Side-chain swaps in an antibody against CoA-binding protein

The target was CoA-binding protein: MSIDEKTIREFLDKKNVIAVIGVSSDPEKYGNRVFFDLLKGGYKTYAVHKDGGKINNHERYTSIKNLPEKPDVVDIVVPPNITENIVKECKDLGIEKIWMQPGSESQKAIDYCNKNNMKTLYGVCIMVEKER

The starting antibody Fv, numbered sequentially along each chain, was: VH: DVQLQESGPSLVKPSQTLSLTCSVTGDSVSSDFWSWIRKFPGNRLEYMGYVDLDGNAYYNPSLKSRISITRDTSKNQYYLDLNSVTTEDTATYYCANFFLDYWGQGTLVTVSA VL: DIVLTQSPATLSVTPGNSVSLSCRASQSVDFHVHWYQQKSHESPRLLIKYSSSLMSGIPSRFRGRGRGTRFRLSINSVETEDFGMYFCQQLDKRPSTFGGGTKLEIK

Predicted complex (target, then binder):
């Protein structure tokens, strides 16, 4: 388990801007639930999904680079093979905090992040950890 | 902290409409998704449906012709209406938030002639 | 609808011993299973989200695991406060459904 309480607290600092990758427009999907849970928790949060558009009056950006500001934390809620591409994009954008939600973890992505001095969290749900 | 409280009749006659209110305190009903769940005699739980942030309702298909879930943001309440009830609708009814980490105390509704 | 089958229906245990409760889905629900405890005259209490994520305030003796169709809730060194009903819920396929429950009781 890569879980380190200090690292969790750093990722969940209320000043951090969080981008959630994989925010479906379907309110029953995990990525949608994560996005709205973070908003309810008081985090400045952006939704990213290739389809773009709006969900409940929130913009859904098509990519991380299209966000109006650089996020401090990228929270990944996509299949593992897509996660592998997202972490490369994060490196190119200088984003150093990567949280892979349950079901989104890839050992290749974790190894890539470690090699490039990017901090990772995985194996724990951001919605649960923000309530601790 | 969020608190939910069910209110409504404890006895309803067959063929009538069962109407329940959930009063929410500690949070705005417009800031979360809100659910109705019921527990039948014998400990069987059924997820009945929920209302989302825009007030759109989503129902268990087994109930879709009979169920309505609505809300009133000015009263900070949301509601369950279940039409054409039978004795098989006798259950303890719970309101809860979307993630089901906050539940009301539950209210037993008996459907009997 | 996804059927969740919980077994055993009743599990009798002496405090201090460990138990494992089973929840099996009729088709894959990936990791989208929650676990609840319900004691007599109380509302359900959420223990675990998404197969393995332990809720704040729940003792670490509770652990969840599983993916696909087979899920387990383990309780190490059962305490007297743990007796009651346990339910699993899947949230992957509409409509969301619950298992029939396992009653954990004192031996």

All structures and effects on binding were computed, not measured, and may be mistaken.

The first step put tryptophan in place of both H:Asp32 in CDR-H1 and L:Lys49 in the framework (H: and L: mark the antibody's heavy and light chains; target residues have no prefix). The variant outperformed the start in silico and became the baseline. H:Trp32 traded a salt bridge with Lys40 for packing against Phe36, Asp37 and Lys40, while L:Trp49 kept the lysine's contact with Val128 and added Met127. Nearby, H:Ser31 gained a hydrogen bond to Lys40. Broad rings plausibly suited these partly hydrophobic helical surfaces, though neither swap could be credited alone.

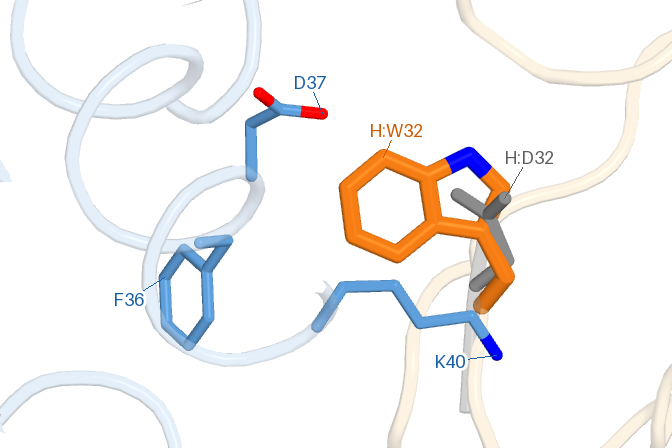
Tryptophan (orange) in place of H:Asp32 (gray), with target residues Phe36, Asp37 and Lys40 in blue. In every panel, a dashed line is a polar contact in that particular model; the text counts only contacts that most of the models share.

Methionine in place of H:Phe98 in CDR-H3, with arginine in place of L:Tyr50 in CDR-L2, was expected to hurt badly. The phenylalanine had rested against Pro27 and Arg33, and the tyrosine against Tyr30 and Met127. The variant could not be placed reliably on the target, so its contacts were unknown, but two flexible chains may have been poor substitutes for flat rings.

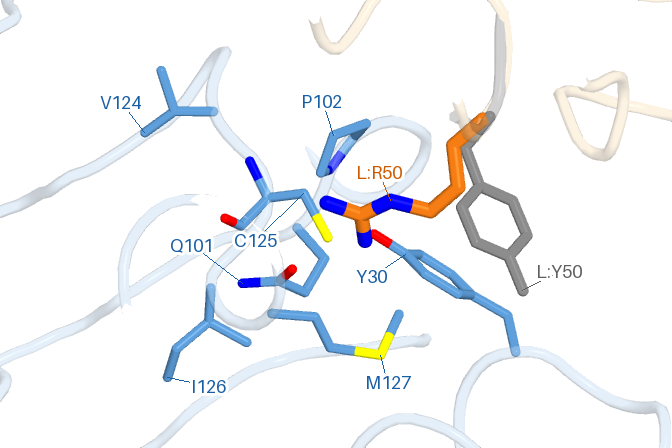
Arginine in place of L:Tyr50, overlaid on the baseline pose near Tyr30, Pro102 and Met127.

Next came isoleucine in place of both H:Trp32 and, in CDR-L3, L:Leu91. This pair fell far below the baseline in silico and gave no trustworthy complex. The leucine had only grazed Glu28 and Arg33, whereas the tryptophan had covered Phe36, Asp37 and Lys40, making the lost ring the likelier, though unproven, cause.

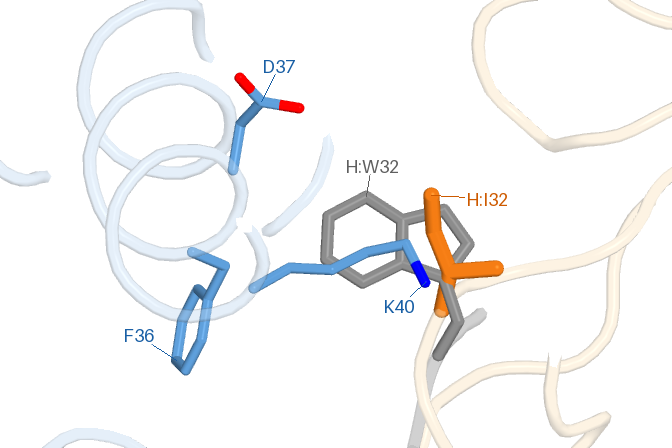
Isoleucine in place of H:Trp32, beside Phe36, Asp37 and Lys40.

Leucine in place of H:Tyr58 in CDR-H2 and glutamate in place of L:Leu91 were together expected to help, and both entered the baseline. Position H:58 went from no consistent contact to a faint touch on Glu28. L:Glu91 formed a salt bridge with Arg33, which also gained a hydrogen bond from L:Tyr50. Giving that arginine polar partners may have outweighed the packing lost between H:Phe33 and Phe36 and between L:Tyr50 and Met127.

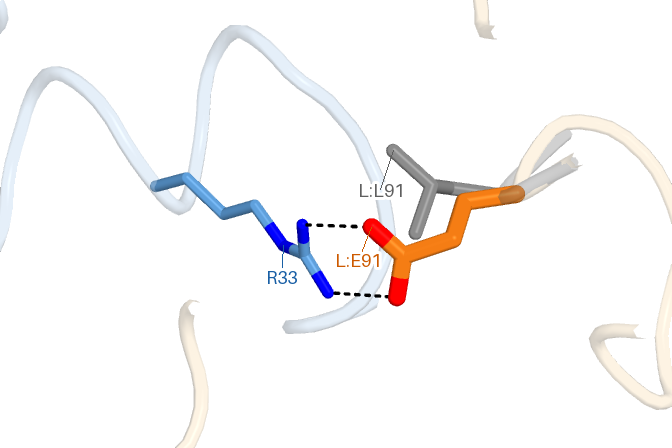
Glutamate in place of L:Leu91, shown with Arg33.

With serine in place of H:Tyr50 in CDR-H2 and tryptophan in place of L:Tyr50, the design underperformed severely in silico. H:Tyr50 had lain against Pro27 and Glu28 and hydrogen-bonded to the latter; L:Tyr50 had met Tyr30 and hydrogen-bonded to Arg33. No dependable structure emerged. Serine was probably too short to reach its partner, and tryptophan lacked tyrosine's hydroxyl.

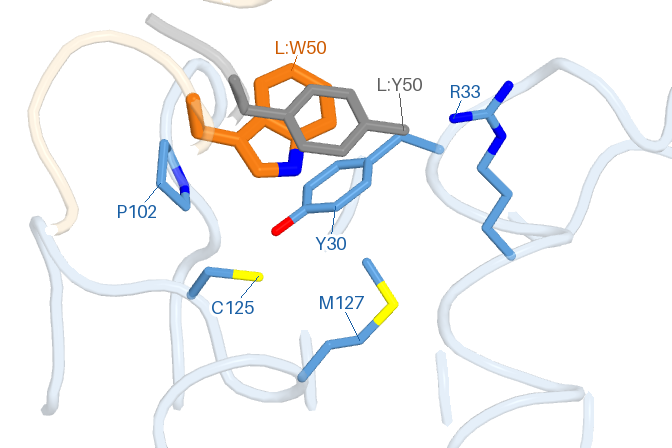
Tryptophan in place of L:Tyr50, near Tyr30, Arg33 and Met127.

The following step, threonine in place of H:Phe33 in CDR-H1 and serine in place of H:Asp54 in CDR-H2, was expected to hurt greatly. It removed a ring that sat on Pro27 and a carboxylate that hydrogen-bonded to Asn56. The smaller side chains may have fallen short of both, but the modelled arrangement was too uncertain to tell.

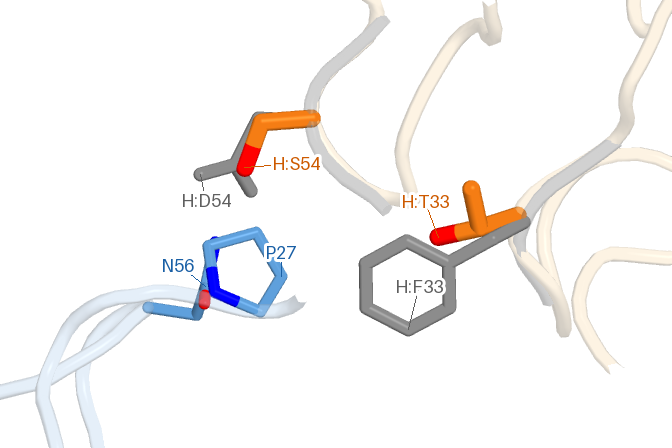
Serine in place of H:Asp54 and threonine in place of H:Phe33, overlaid on the baseline pose with Pro27 and Asn56.

Valine in place of L:Glu91, tried alone, underperformed in silico. The salt bridge gave way to glancing contact with Glu28 and Arg33, and L:Tyr50 lost its hydrogen bond to Arg33 while regaining Met127. This resembled the earlier arrangement with leucine and suggested that the negative charge itself was useful. Glutamate stayed.

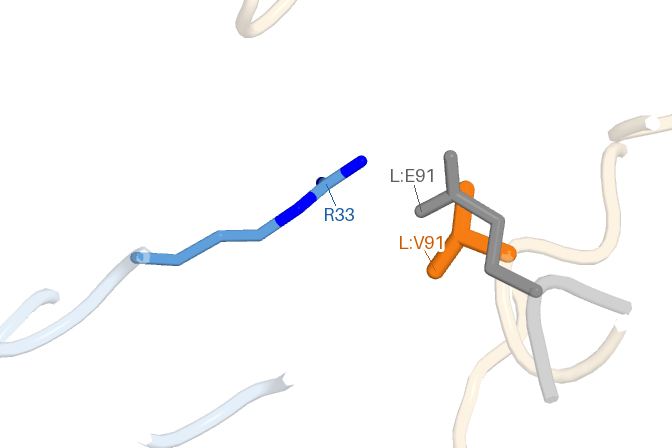
Valine in place of L:Glu91, shown with Arg33.

Threonine in place of H:Tyr50 was expected to hurt sharply, and left the antibody's placement unresolved. Like serine before it, threonine offered a hydroxyl without the ring that had met Pro27 and carried tyrosine's hydroxyl out to Glu28. Because this swap came alone, it showed that the prediction depended on this tyrosine, probably for its reach and packing.

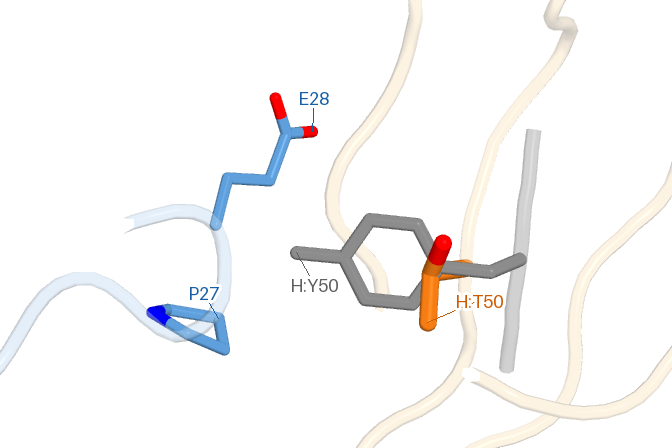
Threonine in place of H:Tyr50, beside Pro27 and Glu28.

Aspartate in place of H:Trp32 and tyrosine in place of H:Leu58 restored two starting residues, and the result underperformed the baseline by a wide margin in silico. Since the leucine had hardly engaged Glu28, losing tryptophan's cover of Phe36, Asp37 and Lys40 seemed the larger cost. The contacts did not explain why residues tolerated at the start now gave no credible complex.

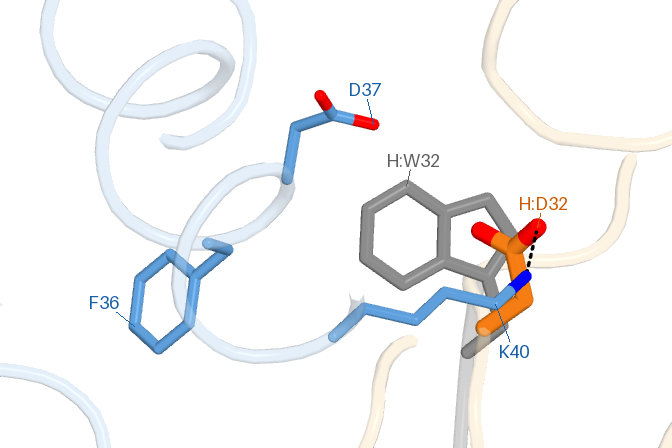
Aspartate in place of H:Trp32, with Phe36, Asp37 and Lys40.

Another step paired asparagine in place of H:Asp54 with tryptophan in place of H:Phe99 in CDR-H3, a combination expected to hurt substantially. The aspartate had hydrogen-bonded to Asn56, and the phenylalanine had nestled among Arg33, Asp37 and Met127. A larger ring may have crowded that site, but without a reliable structure, the lost charge at H:54 remained a suspect too.

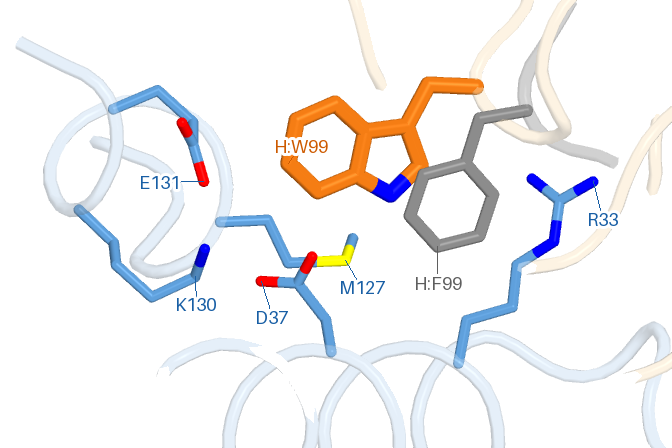
Tryptophan in place of H:Phe99, among Arg33, Asp37, Met127, Lys130 and Glu131.

Isoleucine in place of H:Leu53 in CDR-H2, together with tyrosine in place of H:Phe99, underperformed heavily in silico. Isoleucine lost leucine's contact with Phe36 and found no lasting replacement. Tyrosine stayed against Arg33 and Asp37 and added a hydrogen bond to the Arg33 backbone, but gave up Met127. The new bond apparently could not repay the lost hydrophobic packing, although the two swaps were not separated.

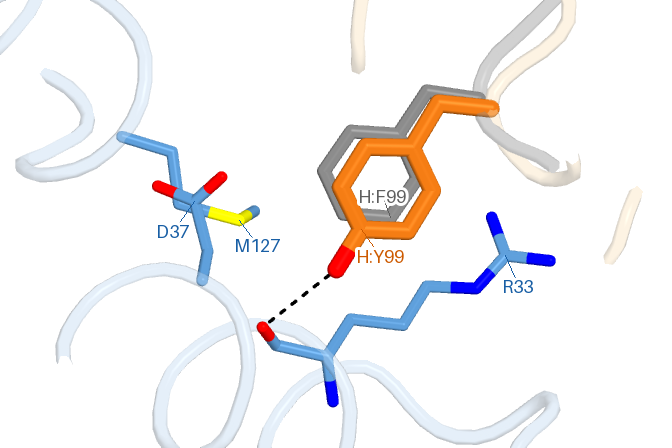
Tyrosine in place of H:Phe99, with Arg33, Asp37 and Met127.

Tryptophan in place of H:Phe33 was expected to help and was carried into the baseline. Where phenylalanine had reached only Pro27, the larger ring spanned Pro27 and Phe36. Elsewhere, L:Arg94 gained packing against Glu28, while H:Tyr50 lost Pro27 and L:Asp92 lost a backbone hydrogen bond to Lys29. Bridging the target's loop and helix with one ring plausibly outweighed those losses.

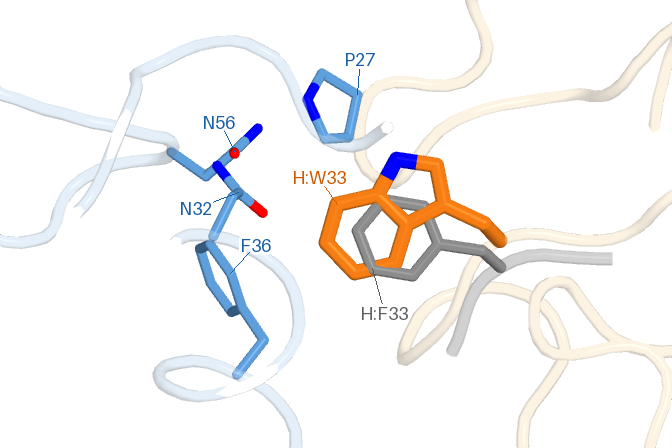
Tryptophan in place of H:Phe33, near Pro27, Asn32, Phe36 and Asn56.

When tryptophan went in place of H:Leu53, the variant greatly underperformed in silico. Both side chains lay against Phe36 and Asn56, and the only contact lost was the packing of L:Arg94 against Glu28. The contacts did not account for so large a drop.

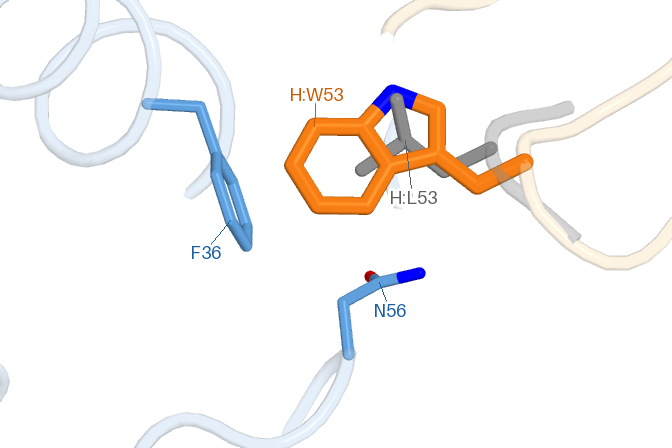
Tryptophan in place of H:Leu53, beside Phe36 and Asn56.

Glycine in place of H:Asp27 in CDR-H1 and histidine in place of L:Phe31 in CDR-L1 were expected to hurt severely, and no convincing pose was found. Glycine could not keep the aspartate's salt bridge with Lys40. Histidine, smaller and more polar than phenylalanine, may have been a poorer match for Tyr30, Pro102 and Gly103. Either swap could have been responsible.

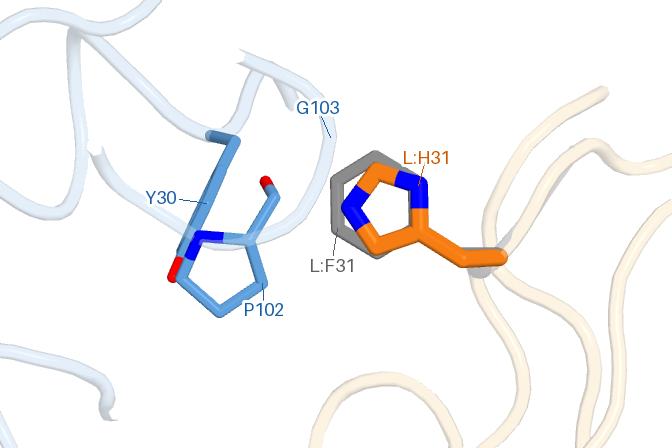
Histidine in place of L:Phe31, overlaid on the baseline pose with Tyr30, Pro102 and Gly103.

Arginine in place of H:Trp32 underperformed drastically in silico, leaving its new contacts undetermined. Tryptophan had rested on Phe36 and Lys40, and arginine would have brought a flexible positive group near that lysine. Variants with isoleucine or aspartate here had also fared poorly, albeit alongside other swaps, so a need for a broad aromatic face fitted better than charge alone.

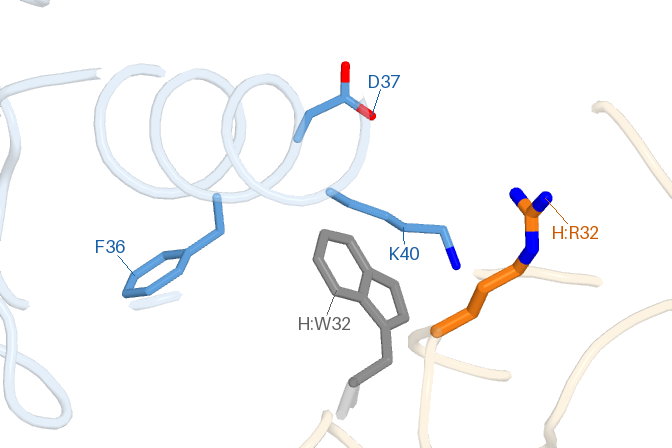
Arginine in place of H:Trp32, near Phe36, Asp37 and Lys40.

The best design carried H:Trp32, H:Trp33, H:Leu58, L:Trp49 and L:Glu91. It far outperformed the start in silico, with a confidently predicted interface, and its sequence was: VH: DVQLQESGPSLVKPSQTLSLTCSVTGDSVSSWWWSWIRKFPGNRLEYMGYVDLDGNALYNPSLKSRISITRDTSKNQYYLDLNSVTTEDTATYYCANFFLDYWGQGTLVTVSA VL: DIVLTQSPATLSVTPGNSVSLSCRASQSVDFHVHWYQQKSHESPRLLIWYSSSLMSGIPSRFRGRGRGTRFRLSINSVETEDFGMYFCQQEDKRPSTFGGGTKLEIK

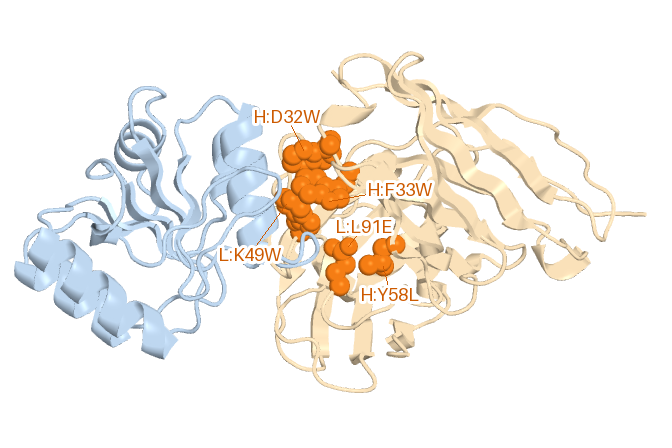
The whole final complex, with the target pale blue, the antibody pale orange and side chains that differ from the start as orange spheres.

The predictions favored aromatic cover for the target's hydrophobic patches: H:Trp32 on Phe36 and Lys40, H:Trp33 across Pro27 and Phe36, and H:Phe98 on Pro27. L:Phe31 and L:Tyr50 met Tyr30, while H:Phe99 and L:Trp49 met Met127. Single swaps supported the two heavy-chain tryptophans; the separate value of L:Trp49, like that of the peripheral H:Leu58, remained untested.

Around those rings, the predictions favored matched polar partners, most clearly glutamate at L:91 for Arg33 and tyrosine at H:50 for Glu28. The best model also paired H:Asp27 and H:Ser31 with Lys40, H:Asp54 with Asn56, and L:Arg94 with Asp26 and Glu28. The predictions argued against exchanging interface rings for short or flexible side chains, and against assuming that extra bulk always helps: the preferred designs kept leucine at H:53 and phenylalanine at H:99.